# Designing a nanobody against an SCP2 domain-containing protein

Target, an SCP2 domain-containing protein: MEAIAEKIKARIAGSDFSRSVKFDCGADGVVVLDGTSVSTQNAAADCVISLSRDDLEAMVAGELSPTAAFMQGKLKVDGDMSVAMQLSQVL

Starting nanobody binder, numbered sequentially along the chain: EVQLVESGGGLVQPGRSLTLSCAASGSISDSTAMGWYRQAPGKQRELVAAIIGSLTYYADSVKGRFTISRDNAKNSIYLQMNSLRPEDTALYYCARVKNYKGGKKYWGQGTQVTVSS

Folding the sequences together gives this model.
């Protein structure tokens, strides 16, 4: 999870993202965004996106479209969906 | 329970255009994920285009030729298909995914598009 978190931090750096999102990969851990701050410690967020570690890694690498992943059932979104949509524009 | 009804399919010559429509029985919003799949004979169903809010996705095979759009007032999405090719021949399905825990995917009955001389 630490390597994924570093990649996300690099991608989100310099953006104006201001909400909080948790990527929940279950037993593999979490990545929590709070604005442009990124952590692997579990915390509450405005939006929780549940997915596999492999799918998160593919999305961060630009290999998997977040929109396609959602339609394909690879993502479960809990909380404020508008937050997830804002985040997808900066990743 | 959401029902999806596709229309606009037909037989067209290569290079022509068609517009597919998908009407949903329930309200749709900017957060509603909807899209178009297609299934050609002997192939698996593939995602062609999707829309959530202002975010769109297109399969590489249709980029630049197909455009997905949404009209929330009409509870509908559309697929504008330009420069049609014989390989676009397929049964086209509208799909919707609810954004909630354990999200359920809903399908229409499909509308046939045949591109042939």
């Amino acid at each position: 999870m630490e390597a994924i978190a570093e990649k996300i931090k690099a991608r989100i750096a310099g953006s104006d993202f201001s909400r909080s999102v948790k990527f929940d990969c279950g037993a593999d851990g979490v990545v929590v965004l709070d604005g442009t701050s990124v952590s692997t410690q579990n915390a509450a967020a405005d939006c929780v996106i549940s997915l596999s570690r492999d799918d998160l890694e593919a999305m961060v690498a630009g290999e998997l479209s977040p929109t396609a992943a959602f339609m394909q059932g690879k993502l479960k979104v809990d909380g404020d969906m508008s937050v997830a949509m804002q985040l997808s524009q900066v990743l | 329970e959401v029902q999806l009804v596709e229309s606009g399919g037909g037989l067209v010559q290569p290079g022509r255009s068609l517009t597919l429509s998908c009407a949903a029985s329930g309200s749709i919003s900017d957060s509603t994920a909807m899209g178009w799949y297609r299934q050609a004979p002997g192939k698996q169903r593939e995602l062609v285009a999707a829309i959530i809010g202002s975010l769109t996705y297109y399969a590489d095979s249709v980029k630049g030729r197909f455009t997905i759009s949404r009209d929330n007032a009409k509870n509908s999405i559309y697929l504008q298909m330009n420069s049609l090719r014989p390989e676009d021949t397929a049964l086209y399905y509208c799909a919707r995914v609810k954004n909630y825990k354990g999200g359920k995917k809903y399908w229409g009955q499909g509308t046939q598009v045949t591109v042939s001389s």

Every structure and every effect on binding described here is a computed prediction rather than a measurement.

## CDR2 and the target's helices

How does predicted affinity change with the binder edit Y57→D?

Prediction: Affinity falls. In the starting design, the CDR2 tyrosine lies against target S65, T67 and A68. With aspartate there, the binder cannot be placed on the target with confidence. A short, charged side chain probably cannot replace the broad surface of the ring. The starting design remains the current lead.

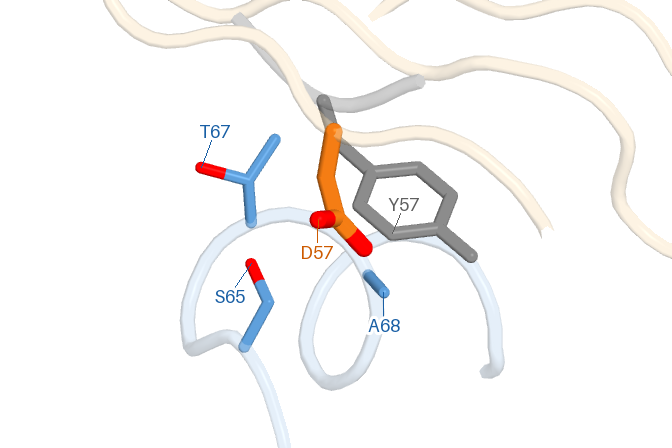
Binder Y57→D beside target S65, T67 and A68, with the old side chain gray, the new one orange and target residues blue. The close-ups each come from a single predicted structure, whose polar contacts are dashed; the text goes by what most predictions agree on, which may be fewer bonds.

Is binding impaired by G53→S in the binder's CDR2?

Prediction: No, it is preserved. Glycine only grazes target M85, whereas serine rests against it, but binder V97 loses its contact with target F70. The gain and the loss may offset each other, and the edit is not kept.

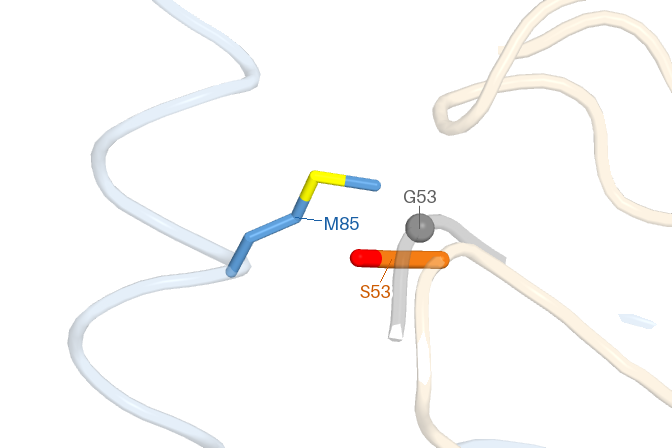
Binder G53→S beside target M85.

Does the neighboring binder edit S54→D reduce binding to the target?

Prediction: No, binding holds. The CDR2 serine just reaches target Q89, and aspartate has no lasting contact with the target. Giving up so marginal a contact appears to cost little. The current lead keeps S54.

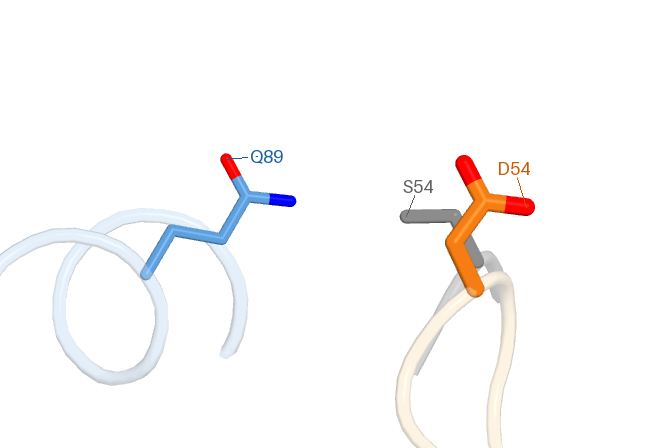
Binder S54→D with target Q89.

## CDR3 and the target's strand

How does a variant with G102→S in CDR3 compare with the current lead in predicted affinity?

Prediction: It outperforms the current lead. Serine, like glycine, only brushes target K76, so the difference seems to lie elsewhere. Binder Y100 now settles against target F70 and M81 and forms a backbone-to-backbone hydrogen bond with target V77. Serine is less flexible than glycine and may steady the loop in a shape that pairs with the target's strand. G102→S is carried forward.

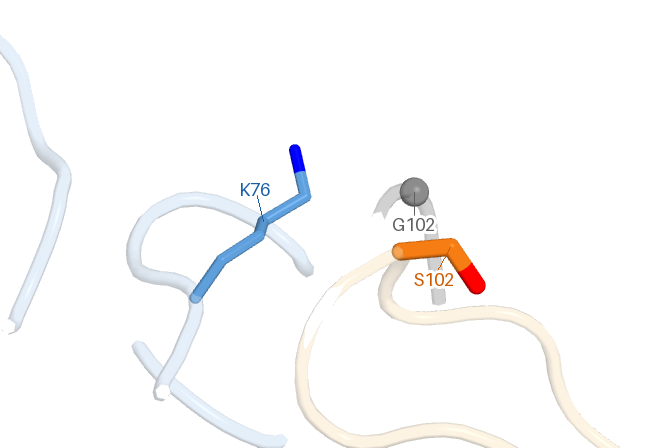
Binder G102→S next to target K76.

## CDR1 and CDR2 near target M85 and Q89

If the binder carried S54→T, would its binding get stronger?

Prediction: No, it would stay about the same. Threonine keeps the hydroxyl and adds a methyl group, yet it makes the same glancing contact with target Q89 as serine. The extra carbon apparently finds little to cover, and the edit is set aside.

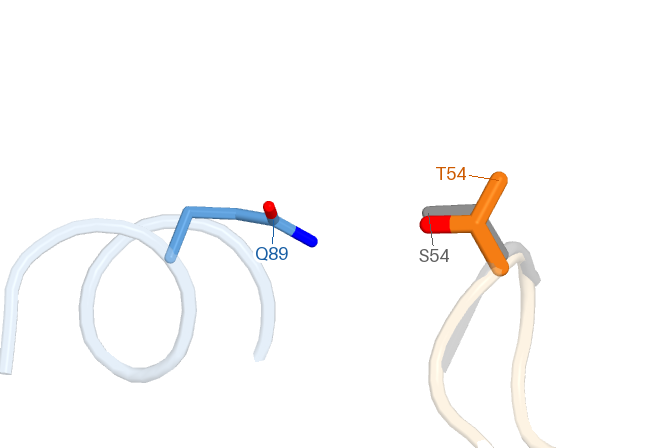
Binder S54→T with target Q89.

What happens to predicted affinity with S31→L in the binder's CDR1?

Prediction: Affinity rises. Serine only skims target M85, while the longer leucine lightly touches target M81, S82 and M85. Binder L55 also comes to rest against target M85. Methionine side chains are largely nonpolar, so the two leucines plausibly help shield this patch from water. S31→L joins G102→S in the current lead.

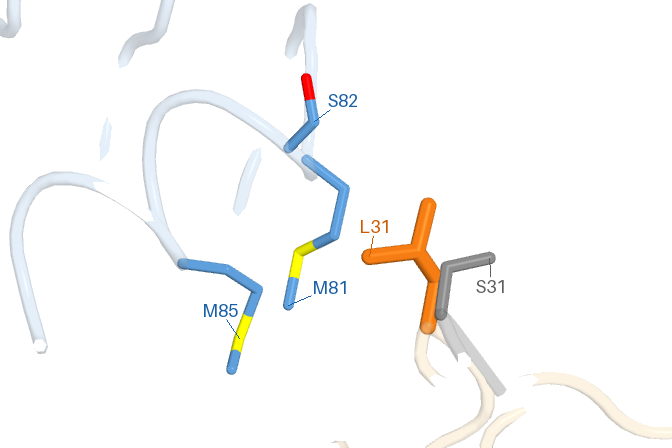
Binder S31→L beside target M81, S82 and M85.

## CDR3 at target F70 and M71

Is binding impaired by the binder edit K105→L?

Prediction: Not at all; it is enhanced. The CDR3 lysine forms a hydrogen bond to the backbone of target M71. Leucine gives that up and nestles against target F70 and M71, which suggests that nonpolar contact is worth more here than the polar bond.

Other changes may contribute: binder L31 sits more firmly on target S82 and M85, and binder I52 gains contact with target T67, although binder A50 loses target M71. K105→L is carried forward.

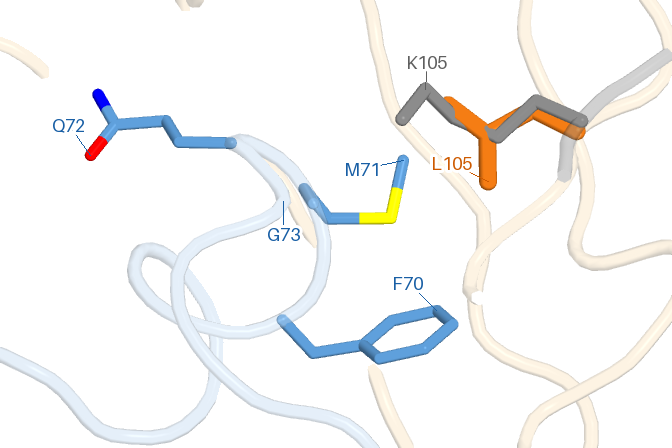
Binder K105→L with target F70, M71, Q72 and G73.

Does L105→M, at the same binder position, reduce binding to the target?

Prediction: Yes, it reduces it sharply. Where leucine covers both target F70 and M71, methionine only grazes M71. Binder A50 regains target M71, but binder I52 loses target T67. Being nonpolar is evidently not enough, and the branched leucine may fill this space better than a flexible, unbranched chain. L105 stays.

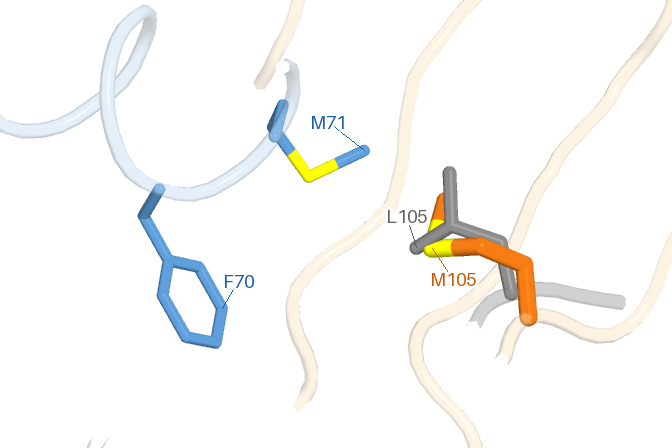
Binder L105→M with target F70 and M71.

## CDR1 and CDR2 across the helical face

How does the binder variant I52→T compare with the current lead in predicted affinity?

Prediction: It comes out ahead. The CDR2 isoleucine leans on target T67 and M85. Threonine keeps the M85 contact and forms a hydrogen bond to T67, so its methyl and hydroxyl groups seem well matched to this partly polar spot.

Binder L31 also closes onto target M81, and binder L55 onto target T67, perhaps because the smaller residue leaves them room. I52→T joins the current lead.

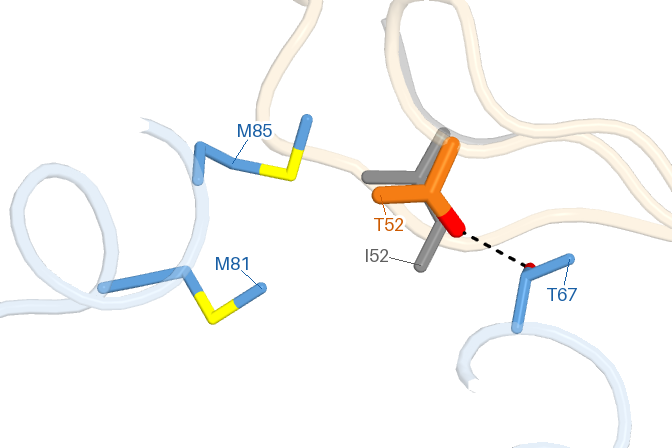
Binder I52→T among target T67, M81 and M85.

If the binder carried G35→S in CDR1, would its binding get stronger?

Prediction: No, it would be much the same. Glycine scarcely reaches target M71, while serine sits against it. There appears to be room for a small side chain, but a polar one may gain little from meeting methionine. The current lead keeps G35.

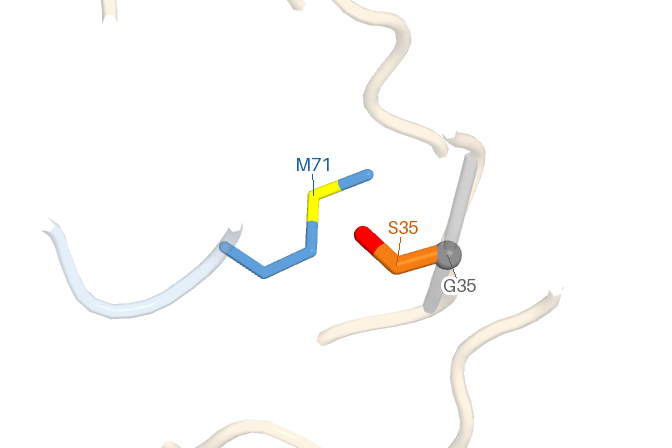
Binder G35→S next to target M71.

How does predicted affinity respond to S54→N in the binder's CDR2?

Prediction: Affinity holds steady. Serine's faint contact with target Q89 disappears, and asparagine finds no stable partner on the target. Aspartate, threonine and asparagine all make little difference here, which suggests a position at the fringe of the interface. The edit is not kept.

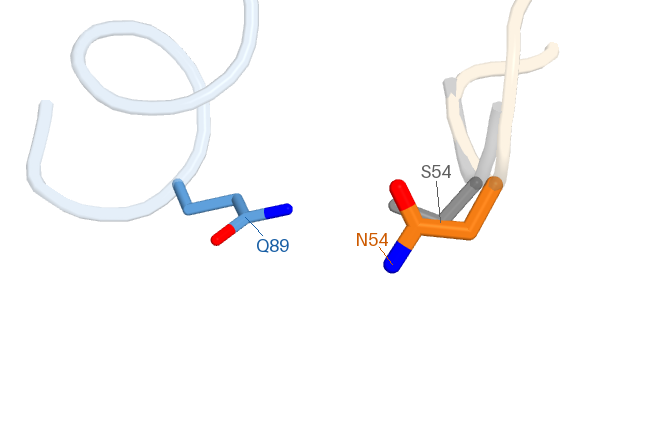
Binder S54→N with target Q89.

## The target surface from S65 to M71

Is binding impaired by L105→Y in the binder's CDR3?

Prediction: Yes, severely. Like leucine, tyrosine lies against target F70 and M71, and it adds a hydrogen bond to the backbone of F70. Binder Y37 also gains packing against target M71.

These contacts do not explain the loss. The larger ring may strain the fit, and together with the methionine variant, this points to a need for leucine's particular size and shape. L105 is retained.

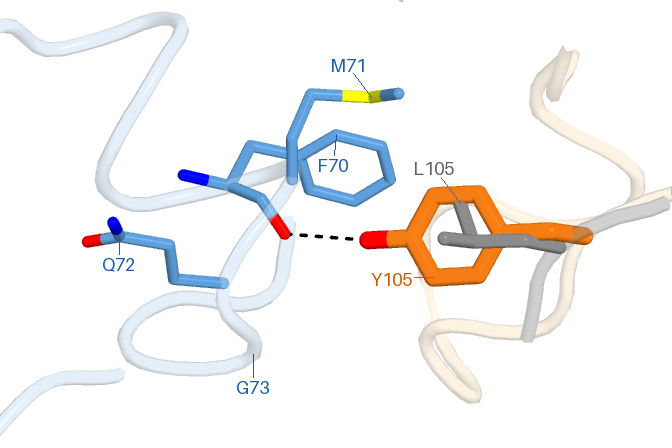
Binder L105→Y with target F70, M71, Q72 and G73.

Does Y57→K in the binder's CDR2 reduce binding to the target?

Prediction: Yes, it reduces it greatly. Tyrosine in the current lead rests on target S65 and A68, and lysine reaches the same residues, so the contacts alone do not account for the drop. A flexible, charged chain is probably a poor substitute for a flat ring over these small side chains. Y57 stays.

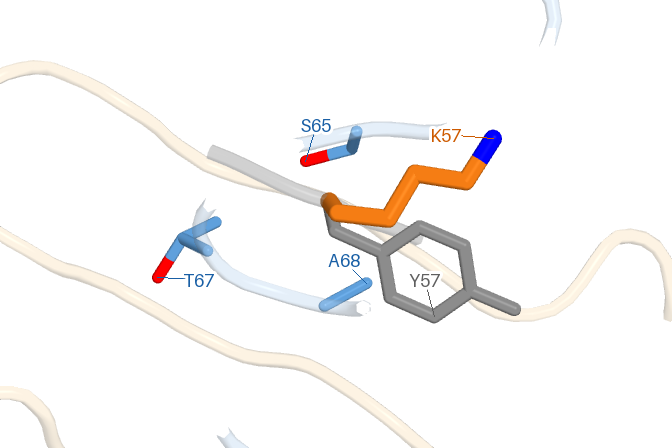
Binder Y57→K beside target S65, T67 and A68.

## CDR1 and CDR3 at the rim

How does the binder variant D30→T compare with the current lead in predicted affinity?

Prediction: It falls short. The CDR1 aspartate lightly touches target M85, whereas threonine makes no lasting contact, and neighboring binder L31 loses its hold on target M81. The effect may be indirect, with aspartate supporting a loop shape that presents the leucine to the target. D30 is retained.

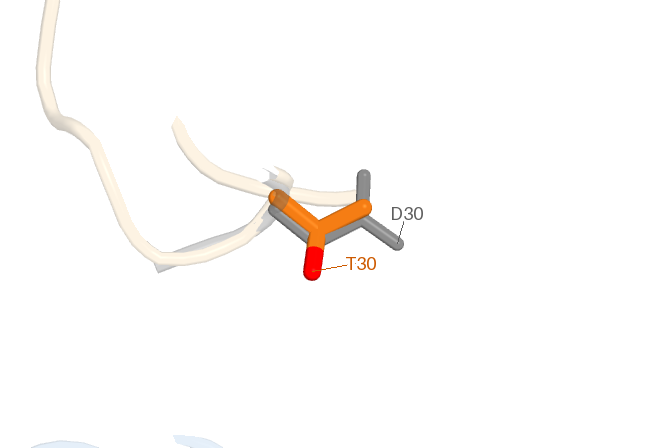
Binder D30→T, with no target residue close enough to be drawn.

If the binder carried S102→D in CDR3, would its binding get stronger?

Prediction: No, it would weaken considerably. Aspartate might seem a natural partner for target K76, but it only brushes that lysine, as serine does, and no salt bridge forms. Elsewhere, binder L55 loses contact with target T67.

The local contacts leave so large a drop unexplained. An unpaired charge may be costly here, or may disturb the loop shape that serine seems to support. S102 stays.

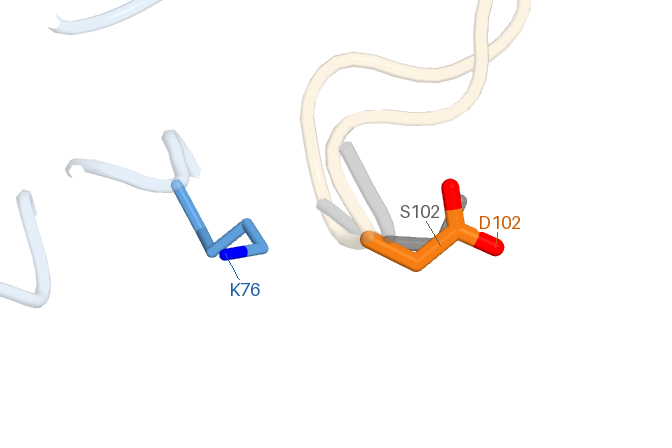
Binder S102→D next to target K76.

## Aromatic residues of CDR2 and CDR3

What change in predicted affinity follows the binder edit Y57→R?

Prediction: Affinity falls steeply. Tyrosine covers target S65 and A68, but the arginine variant yields no reliable bound arrangement from which to read contacts. Since aspartate and lysine also fare poorly, this CDR2 position seems to prefer a neutral ring to a charge of either sign. The current lead keeps Y57.

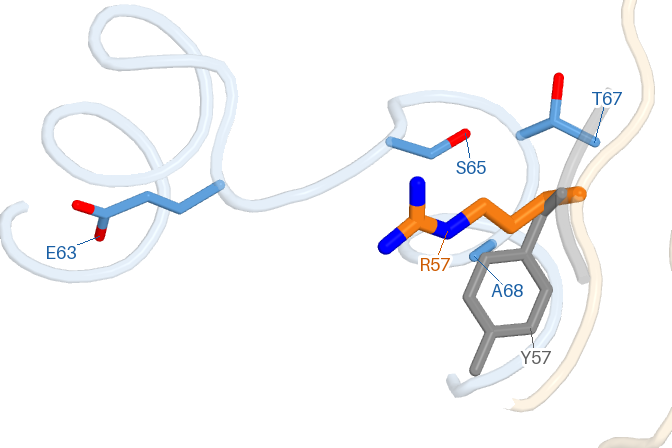
Binder Y57→R beside target E63, S65, T67 and A68.

Is binding impaired by Y100→W in the binder's CDR3?

Prediction: Yes, it is heavily impaired. Tryptophan keeps tyrosine's contacts with target F70, V77 and M81, including the backbone hydrogen bond to V77. The losses appear in the other loops: binder L31 comes away from target M81 and S82, and binder T52 loses its hydrogen bond to target T67. The bulkier ring may shift how the whole nanobody sits. Y100 stays.

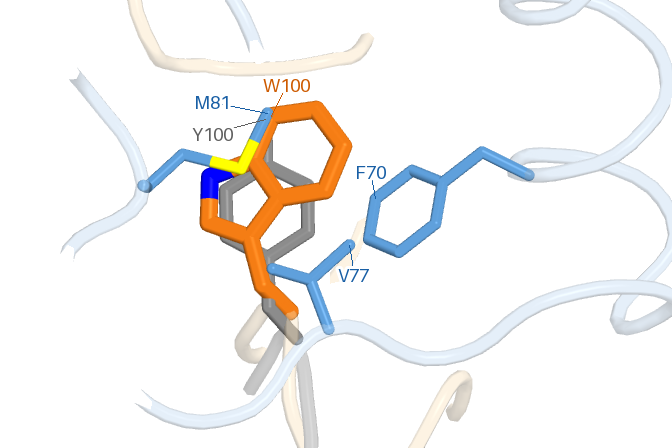
Binder Y100→W among target F70, V77 and M81.

## The whole interface

The best design overall carries S31→L, I52→T, G102→S and K105→L. It is predicted to bind far better than the starting nanobody, and its interface is modelled with confidence.

Final sequence: EVQLVESGGGLVQPGRSLTLSCAASGSISDLTAMGWYRQAPGKQRELVAAITGSLTYYADSVKGRFTISRDNAKNSIYLQMNSLRPEDTALYYCARVKNYKSGKLYWGQGTQVTVSS

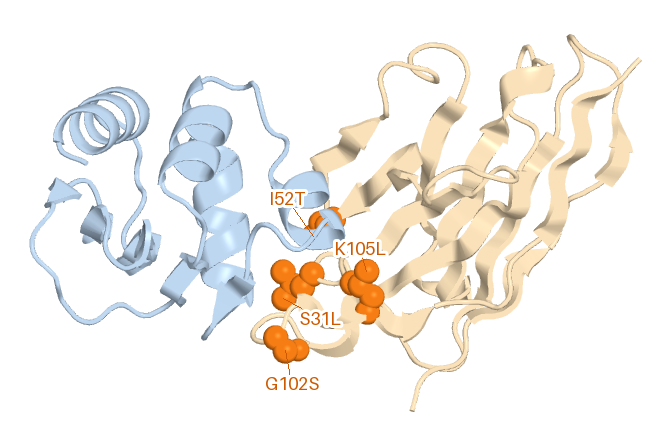
The final complex, with the target pale blue, the binder pale orange and side chains that differ from the start as orange spheres.

The predictions favor a binder that covers target F70, M71, M81 and M85 with closely fitting, mostly nonpolar side chains. That means leucine at binder 105 against target F70 and M71, leucine at binder 31 against target M81 and M85, and tyrosine at binder 100 spanning target F70 and M81. Binder A33, L47, L55 and V97 add further packing, although no variant tests them.

Around that core, the predictions favor threonine at binder 52, hydrogen-bonded to target T67, and tyrosine at binder 57 over target S65 and A68. Binder Y100 and K101 pair with the backbone of target V77, binder K101 forms a salt bridge with target D78, and binder Y37 bonds to the backbone of target M71. Serine at binder 102 and aspartate at binder 30 are also preferred, possibly for shaping their loops.

The binder edits to avoid, by these predictions, are a charge at 57, methionine, tyrosine or a return to lysine at 105, tryptophan at 100, aspartate at 102 and threonine at 30. The small polar substitutions tried at binder 35, 53 and 54 are tolerated but bring no expected gain.